Designing a nanobody against an NAD(P)-binding domain

The surface this nanobody covers spans helices, strands and loops of an NAD(P)-binding domain-containing protein from the Terrabacteria group. The sequence used may be just one domain of that protein. Nothing here is measured in a lab: every structure and every effect comes from a prediction model.

Target sequence: MARLRVAVLGLGEAGSAIAQDLLLAGAEVVGFDPVPEKTVPGLLRAQSEAEAAEGASLVLSVNWARVAREVAEKVAPVLRPGQVYADLLSTRQNWGPPL

Starting nanobody: QVQLQESGGGLVQAGGSLRLSCAASGSTSRILLSGWYRQAPGKEREFVAGIVSSGGTIYADSVKGRFTISRDNAKNTVYLQMNSLKPEDTAVYYCAVLPISSIGSIIRTGGLFPYWGQGTQVTVSS

Backbone model:
């Protein structure tokens, strides 16, 4: 069984909890948050949203409204067919394939 | 498979309170995420509140401070306490869950949650 690689963008309370749960379930997790100190044990920390998203099968954005839009804009250019981008906190329904 | 049953919706005056329940049944692995969404007539479904397996909570800005999501592990039930209700809170409220064993279904379907309730109507009169 191939190991699921998940990018978690936004490592506040919710994003960190989601990343921890995914790691405990055996997923490979790459994360990014603009606050450098935000991380969790076992997380692979990327240097940008785009870097975290590259190579992940699933990209979870855990950011509010305006930040979520900014994150989507940074990630859209690097998304490839087969990757899924899901925005947990957006009021927009852009949880499908790449933009 | 997981079945979800919402309850607790109804008609309430502005300023009032309602408590929604979402009972999960069936065979399931650990639930990674549980959430409440709502859909008003003519509008897209929107996120309301979520709770992660570790207990962390997430709220849309429009409900923060007024709504509280919680979980009763003994009853396998997620709650949404809605206080200070406004007419703009009128919608069908849906609960949704993501079991950790179903995380791969997001890739297959493109949707975050594989399991949804049928919804419960909340109507807030002025």
């Amino acid at each position: 069984m191939a190991r699921l690689r998940v990018a978690v963008l936004g490592l506040g309370e919710a994003g960190s909890a989601i990343a921890q749960d995914l790691l405990l379930a055996g997923a490979e997790v790459v994360g990014f948050d603009p606050v450098p100190e935000k991380t969790v044990p076992g997380l692979l920390r990327a240097q940008s949203e785009a870097e975290a998203a590259e190579g992940a099968s699933l990209v979870l954005s855990v950011n509010w409204a305006r930040v979520a839009r900014e994150v989507a804009e940074k990630v859209a250019p690097v998304l490839r067919p087969g990757q899924v981008y899901a925005d947990l906190l957006s009021t927009r329904q852009n949880w499908g394939p790449p933009l | 498979q997981v079945q979800l049953q919402e309850s607790g919706g109804g008609l309430v005056q502005a300023g009032g309170s309602l408590r929604l329940s979402c009972a999960a049944s069936g065979s399931t692995s650990r639930i990674l995420l549980s959430g409440w969404y709502r859909q008003a007539p003519g509008k897209e479904r929107e996120f309301v509140a979520g709770i992660v397996s570790s207990g962390g909570t997430i709220y849309a800005d429009s409900v923060k401070g007024r709504f509280t999501i919680s979980r009763d592990n003994a009853k396998n039930t997620v709650y949404l306490q809605m206080n200070s209700l406004k007419p703009e809170d009128t919608a069908v409220y849906y609960c949704a869950v993501l079991p950790i064993s179903s995380i791969g279904s997001i890739i297959r379907t493109g949707g975050l949650f594989p399991y949804w309730g049928q919804g419960t109507q909340v109507t807030v009169s002025s």

Numbering runs sequentially along each chain, with no antibody scheme. Mutations are always in the nanobody, and target residues are marked as such. Each design is compared with the baseline, the best design so far. The starting nanobody has no reliable modelled placement on the target, so its residues have no known contacts.

What happens with S54N and Y59R, which put an amide and a positive charge into CDR2?

Result: Predicted binding stays about the same. The placement remains uncertain, and neither mutation is kept.

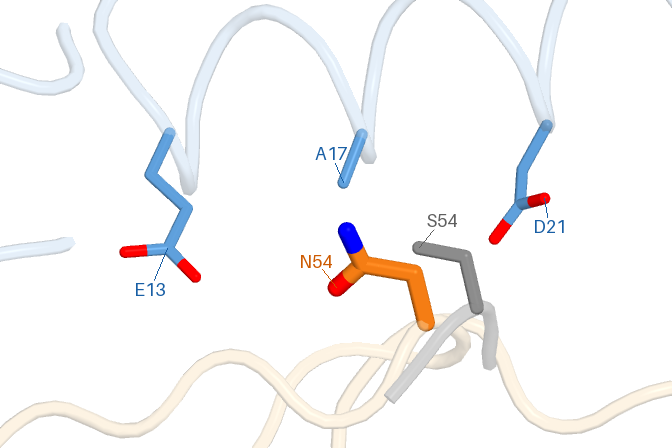
S54N near target E13, A17 and D21, with the old side chain gray, the new one orange and target residues blue. Only one of the repeated predictions is pictured each time, with dashes for its possible hydrogen bonds; the description keeps to bonds found in a majority of the models.

How does a longer amide, S54Q, fare alongside G111A in CDR3?

Result: Again, predicted binding hardly moves. Q54 rests against target A17 and A111 finds no consistent partner. The baseline stands.

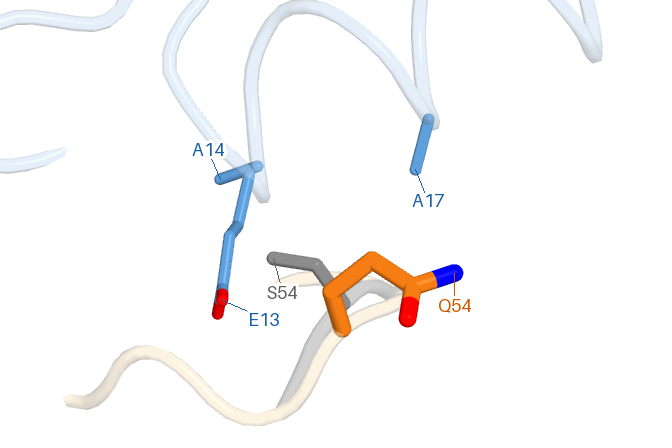
S54Q near target E13, A14 and A17, with the old binder overlaid on the new pose.

What about a charge in CDR1, L33R, with an aromatic ring in CDR3, I100F?

Result: The pair is predicted to diminish binding and is dropped. With no dependable placement, contacts cannot explain why.

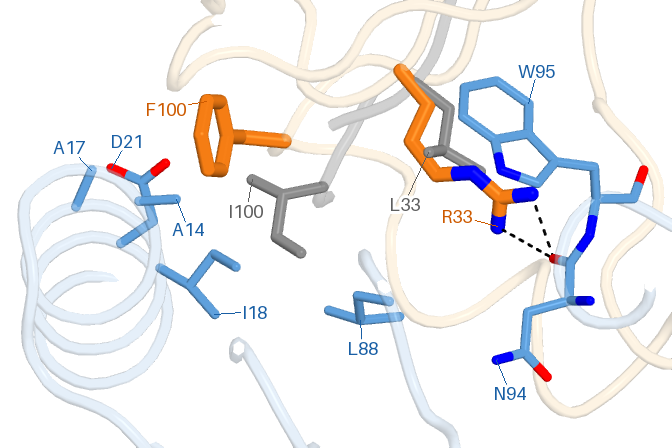
I100F and L33R, with the old binder overlaid on the new pose, among target residues including I18, D21, L88 and W95.

What follows from V52M and S53D in CDR2, combined with I103F in CDR3?

Result: These are also predicted to diminish binding. The nanobody stays unsettled, and no single mutation can be blamed.

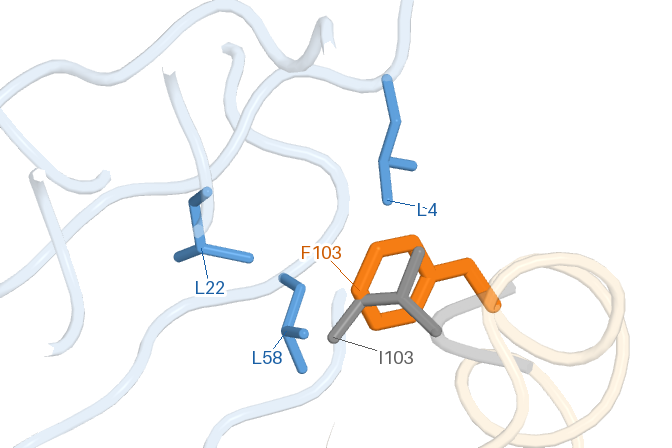
I103F near target L4, L22 and L58.

Suppose three isoleucines are replaced, by I58E in CDR2 and I100L and I107G in CDR3. What changes?

Result: Predicted binding diminishes, still without a trustworthy pose. The isoleucines stay.

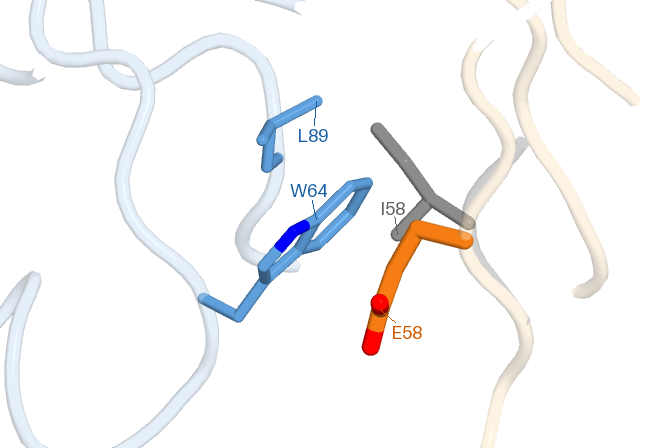
I58E near target W64 and L89, with the old binder overlaid on the new pose.

How does CDR3 respond to a smaller side chain, I106V, and a new ring, G111F?

Result: Binding is predicted to remain roughly level. The placement is still unresolved, and the baseline is unchanged.

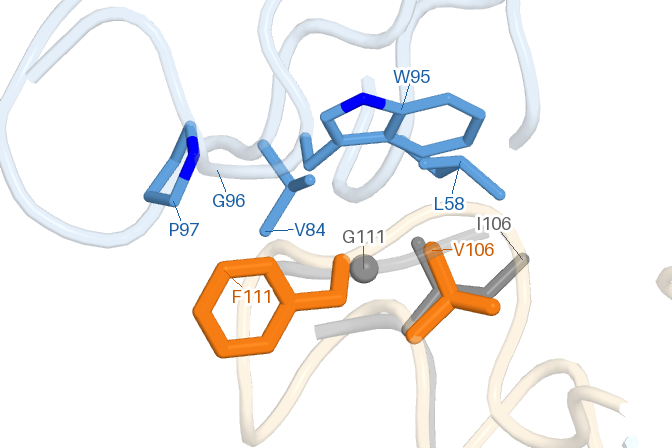
I106V and G111F near target L58, V84, W95, G96 and P97.

What do two tyrosines and an acid do in that loop, as I106Y, I107E and G110Y?

Result: The trio is predicted to diminish binding, with no firm contacts to interpret. The starting nanobody remains the baseline.

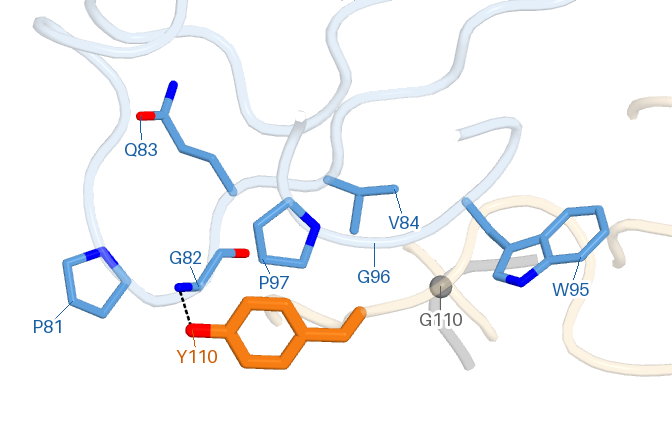
G110Y near target residues including V84, W95, G96 and P97.

What about L112W and P114E, toward the end of CDR3?

Result: They are predicted to boost binding greatly, and this design becomes the baseline. The nanobody now has a defined pose, with W112 against target W95 and G96, while E114 has no regular partner. The broad tryptophan ring may provide an anchor, but removing proline could also reshape the loop, and the two effects are not separated.

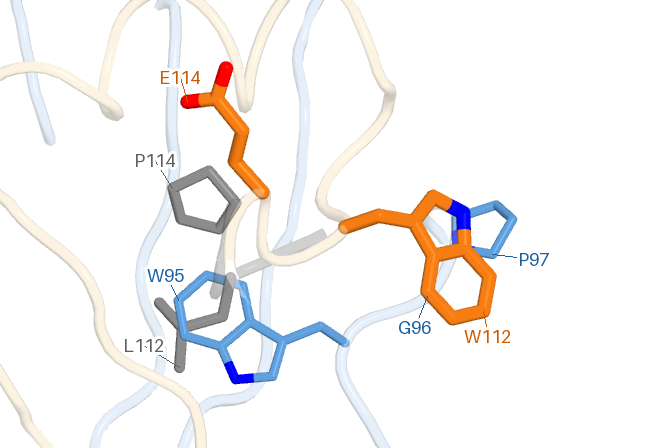
L112W and P114E near target W95, G96 and P97, with the old binder overlaid on the new pose.

Nanobody Y59 only grazes target W64, and T109 has no lasting contact. What happens when both shrink, through Y59S and T109G?

Result: This is predicted to boost binding, and both mutations join the baseline. S59 still grazes target W64, and G109 has no steady partner. Elsewhere, nanobody I100, I107 and F113 lose their packing on target A25, L58 and W95, respectively. The contacts do not explain the gain, though glycine might let CDR3 settle differently.

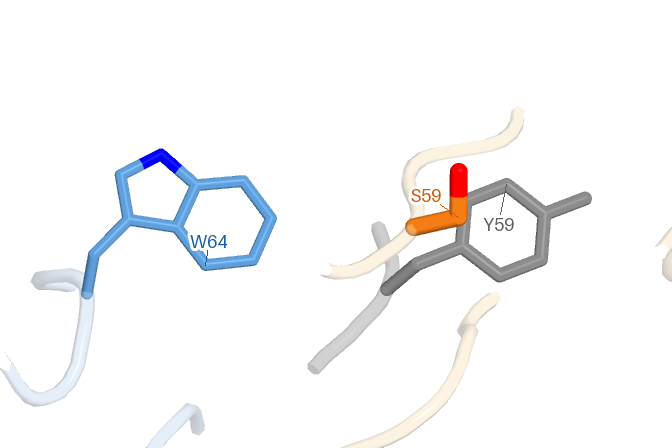
Y59S beside target W64.

Nanobody G56 brushes target E13, and I100 lies against target L22. What do G56V and I100L do?

Result: Together they are predicted to diminish binding and are not kept. V56 still only brushes target E13, while L100 packs against target A25 instead of L22. Valine may restrict a backbone that suits glycine, but either mutation could contribute.

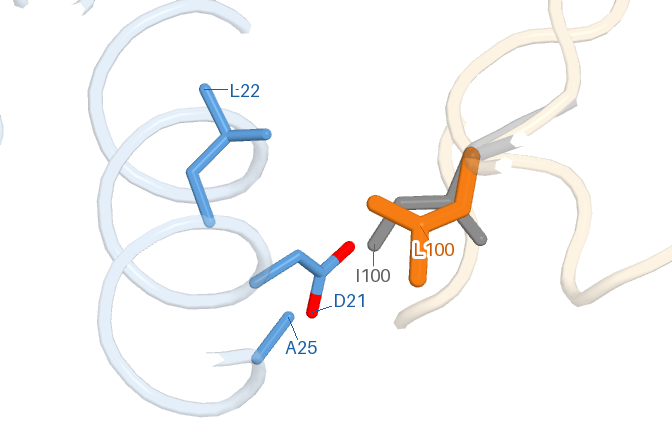
I100L near target D21, L22 and A25.

What if G56V, at that same light contact with target E13, is paired with I107G, which removes a side chain resting on target L4?

Result: Predicted binding diminishes sharply, so the baseline holds. V56 now presses on target E13, G107 just reaches target V84, and nanobody E46 gains contact with target T91. Lost nonpolar packing may contribute, although the pairing leaves the cause open.

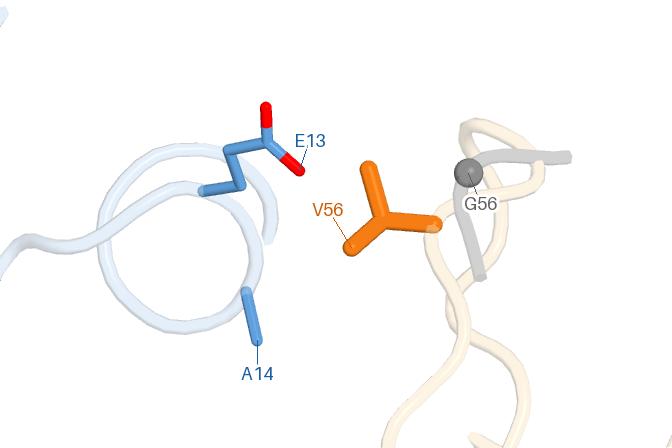
G56V near target E13 and A14.

How do I100L and I107G fare as a pair, replacing the isoleucines that touch target L22 and L4?

Result: They are predicted to diminish binding greatly and are set aside. The pose becomes unreliable, suggesting that this version of CDR3 depends on one or both isoleucines.

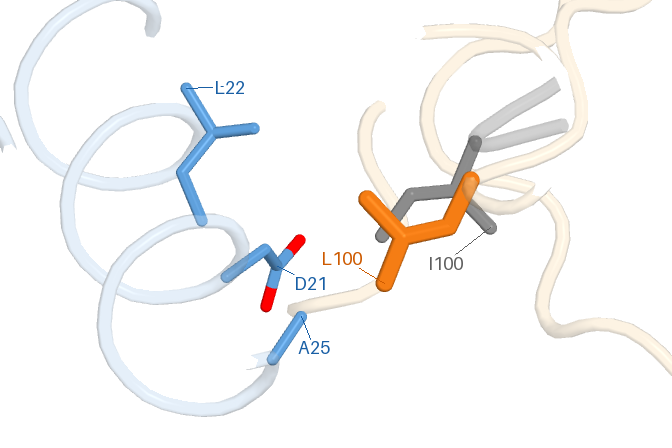
I100L shown with target D21, L22 and A25.

In CDR1, R30 lightly touches target D21, and in CDR3, L98 packs against target L88. What comes of R30N and L98I?

Result: A large drop in binding is predicted, the defined pose disappears, and neither is kept. Asparagine lacks arginine's reach and its attraction to an acid, while isoleucine branches closer to the backbone than leucine. Either difference might matter.

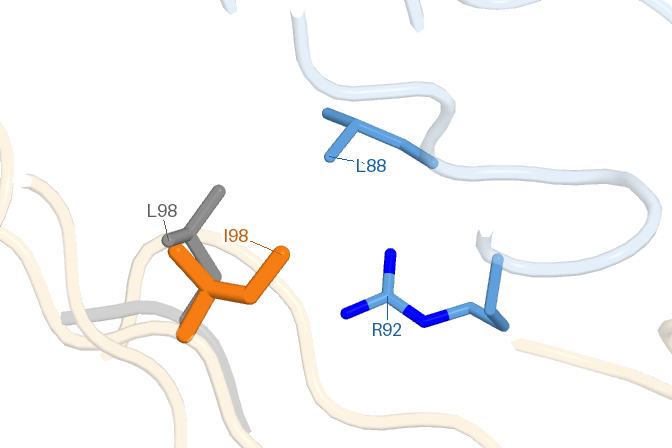
L98I near target L88 and R92.

Nanobody L32 sits against target I18 and D21, while E114 has no stable contact. What is the effect of L32I and E114L?

Result: The pair is predicted to diminish binding severely, leaving the baseline in place. The pose shifts: I32 keeps only target D21, and L114 skims target N94. Nanobody D61 loses a salt bridge to target R66, and W112 leaves target A86. New packing by nanobody I100, I107 and F113 apparently does not compensate. Altered branching at 32 or the lost charge at 114 could drive the shift.

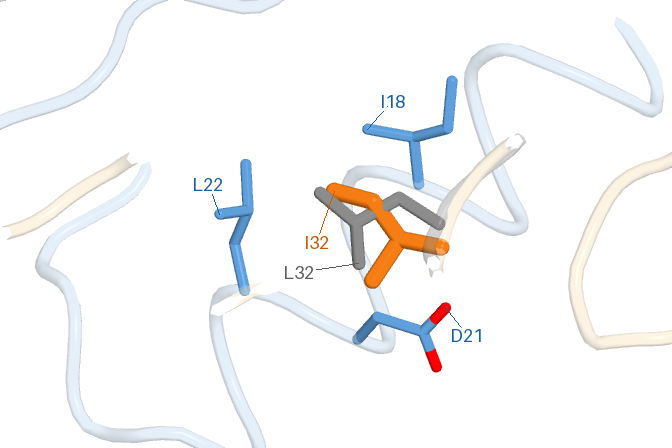
L32I near target I18, D21 and L22.

What happens when I100L and I107G, at the contacts with target L22 and L4, are joined by F113K, replacing a ring that has no steady target partner?

Result: This combination is predicted to boost binding, and all three enter the baseline. L100 packs against target M1 and A25, and G107 grazes target L4. Nanobody L32 gains target L22, while L98 and I106 lose target L88 and V84, respectively. The other two mutations alone gave a large predicted loss on the same baseline, so F113K makes the difference in this setting. K113 has no consistent target contact, which suggests an indirect effect, perhaps because lysine suits a water-facing spot and alters how the loop lies.

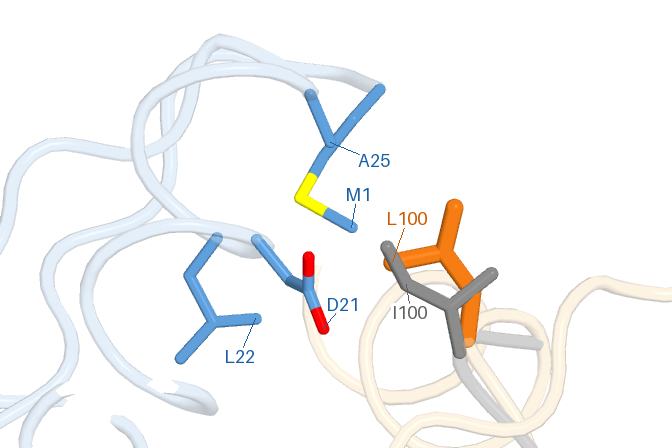
I100L near target M1, D21, L22 and A25.

Nanobody L32 now touches target D21 and L22, V52 packs against target A14 and A17, and L98 barely reaches target L88. What does enlarging all three do, with L32F, V52L and L98F?

Result: It is predicted to diminish binding greatly, and none is retained. F32 moves onto target I18, L60 and L88, L52 lies against target A17 and I18, and F98 still barely reaches target L88. Nanobody I103 and I106 gain packing on target L4 and L58, but R30 loses its salt bridge to target D21 and I58 leaves target L89. The extra bulk may push the nanobody out of a close fit.

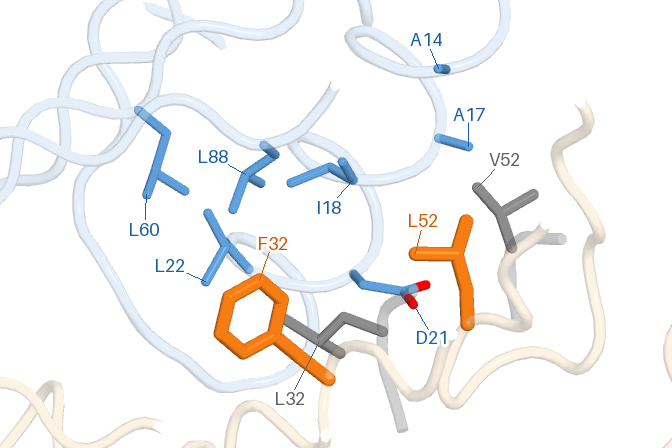
L32F and V52L among target residues including A14, A17, I18, L60 and L88.

The best design overall carries Y59S, I100L, I107G, T109G, L112W, F113K and P114E. Its modelled interface is confident, and it is predicted to bind far better than the start.

Best nanobody: QVQLQESGGGLVQAGGSLRLSCAASGSTSRILLSGWYRQAPGKEREFVAGIVSSGGTISADSVKGRFTISRDNAKNTVYLQMNSLKPEDTAVYYCAVLPLSSIGSIGRGGGWKEYWGQGTQVTVSS

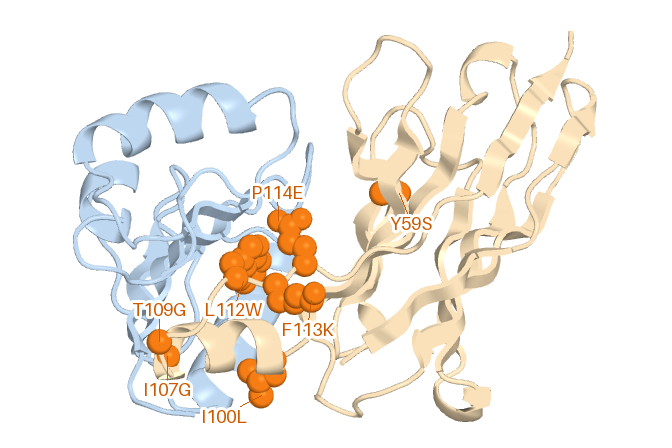
The whole final complex, with the target pale blue, the nanobody pale orange and side chains that differ from the start as orange spheres.

For this target, the predictions favor moderately sized nonpolar side chains along the helical surface. Nanobody L32 covers target D21 and L22, L33 meets target I18 and L88, and V52 fits against target A14 and A17. The charge on target D21 calls for polar partners, supplied by a salt bridge from nanobody R30 and a hydrogen bond from S53.

The target's loops take aromatic and aliphatic partners. Nanobody F47 and I58 pack against target W64 and L89, Y37 hydrogen-bonds to the backbone of target L88, and Y37 and W116 lie against target R92. In CDR3, the models favor a large ring at 112, covering target L58, V84 and A86. Aliphatic L100, I103 and I106 between them reach target M1, L22, A25, S57 and L58.

The predictions argue against enlarging 32, 52 and 98 together, against the designs that replace R30 or G56, and against combining I100L and I107G without F113K. Because mutations come in groups, these warnings apply to combinations, and even a position with no steady target contact can decide how the others fare.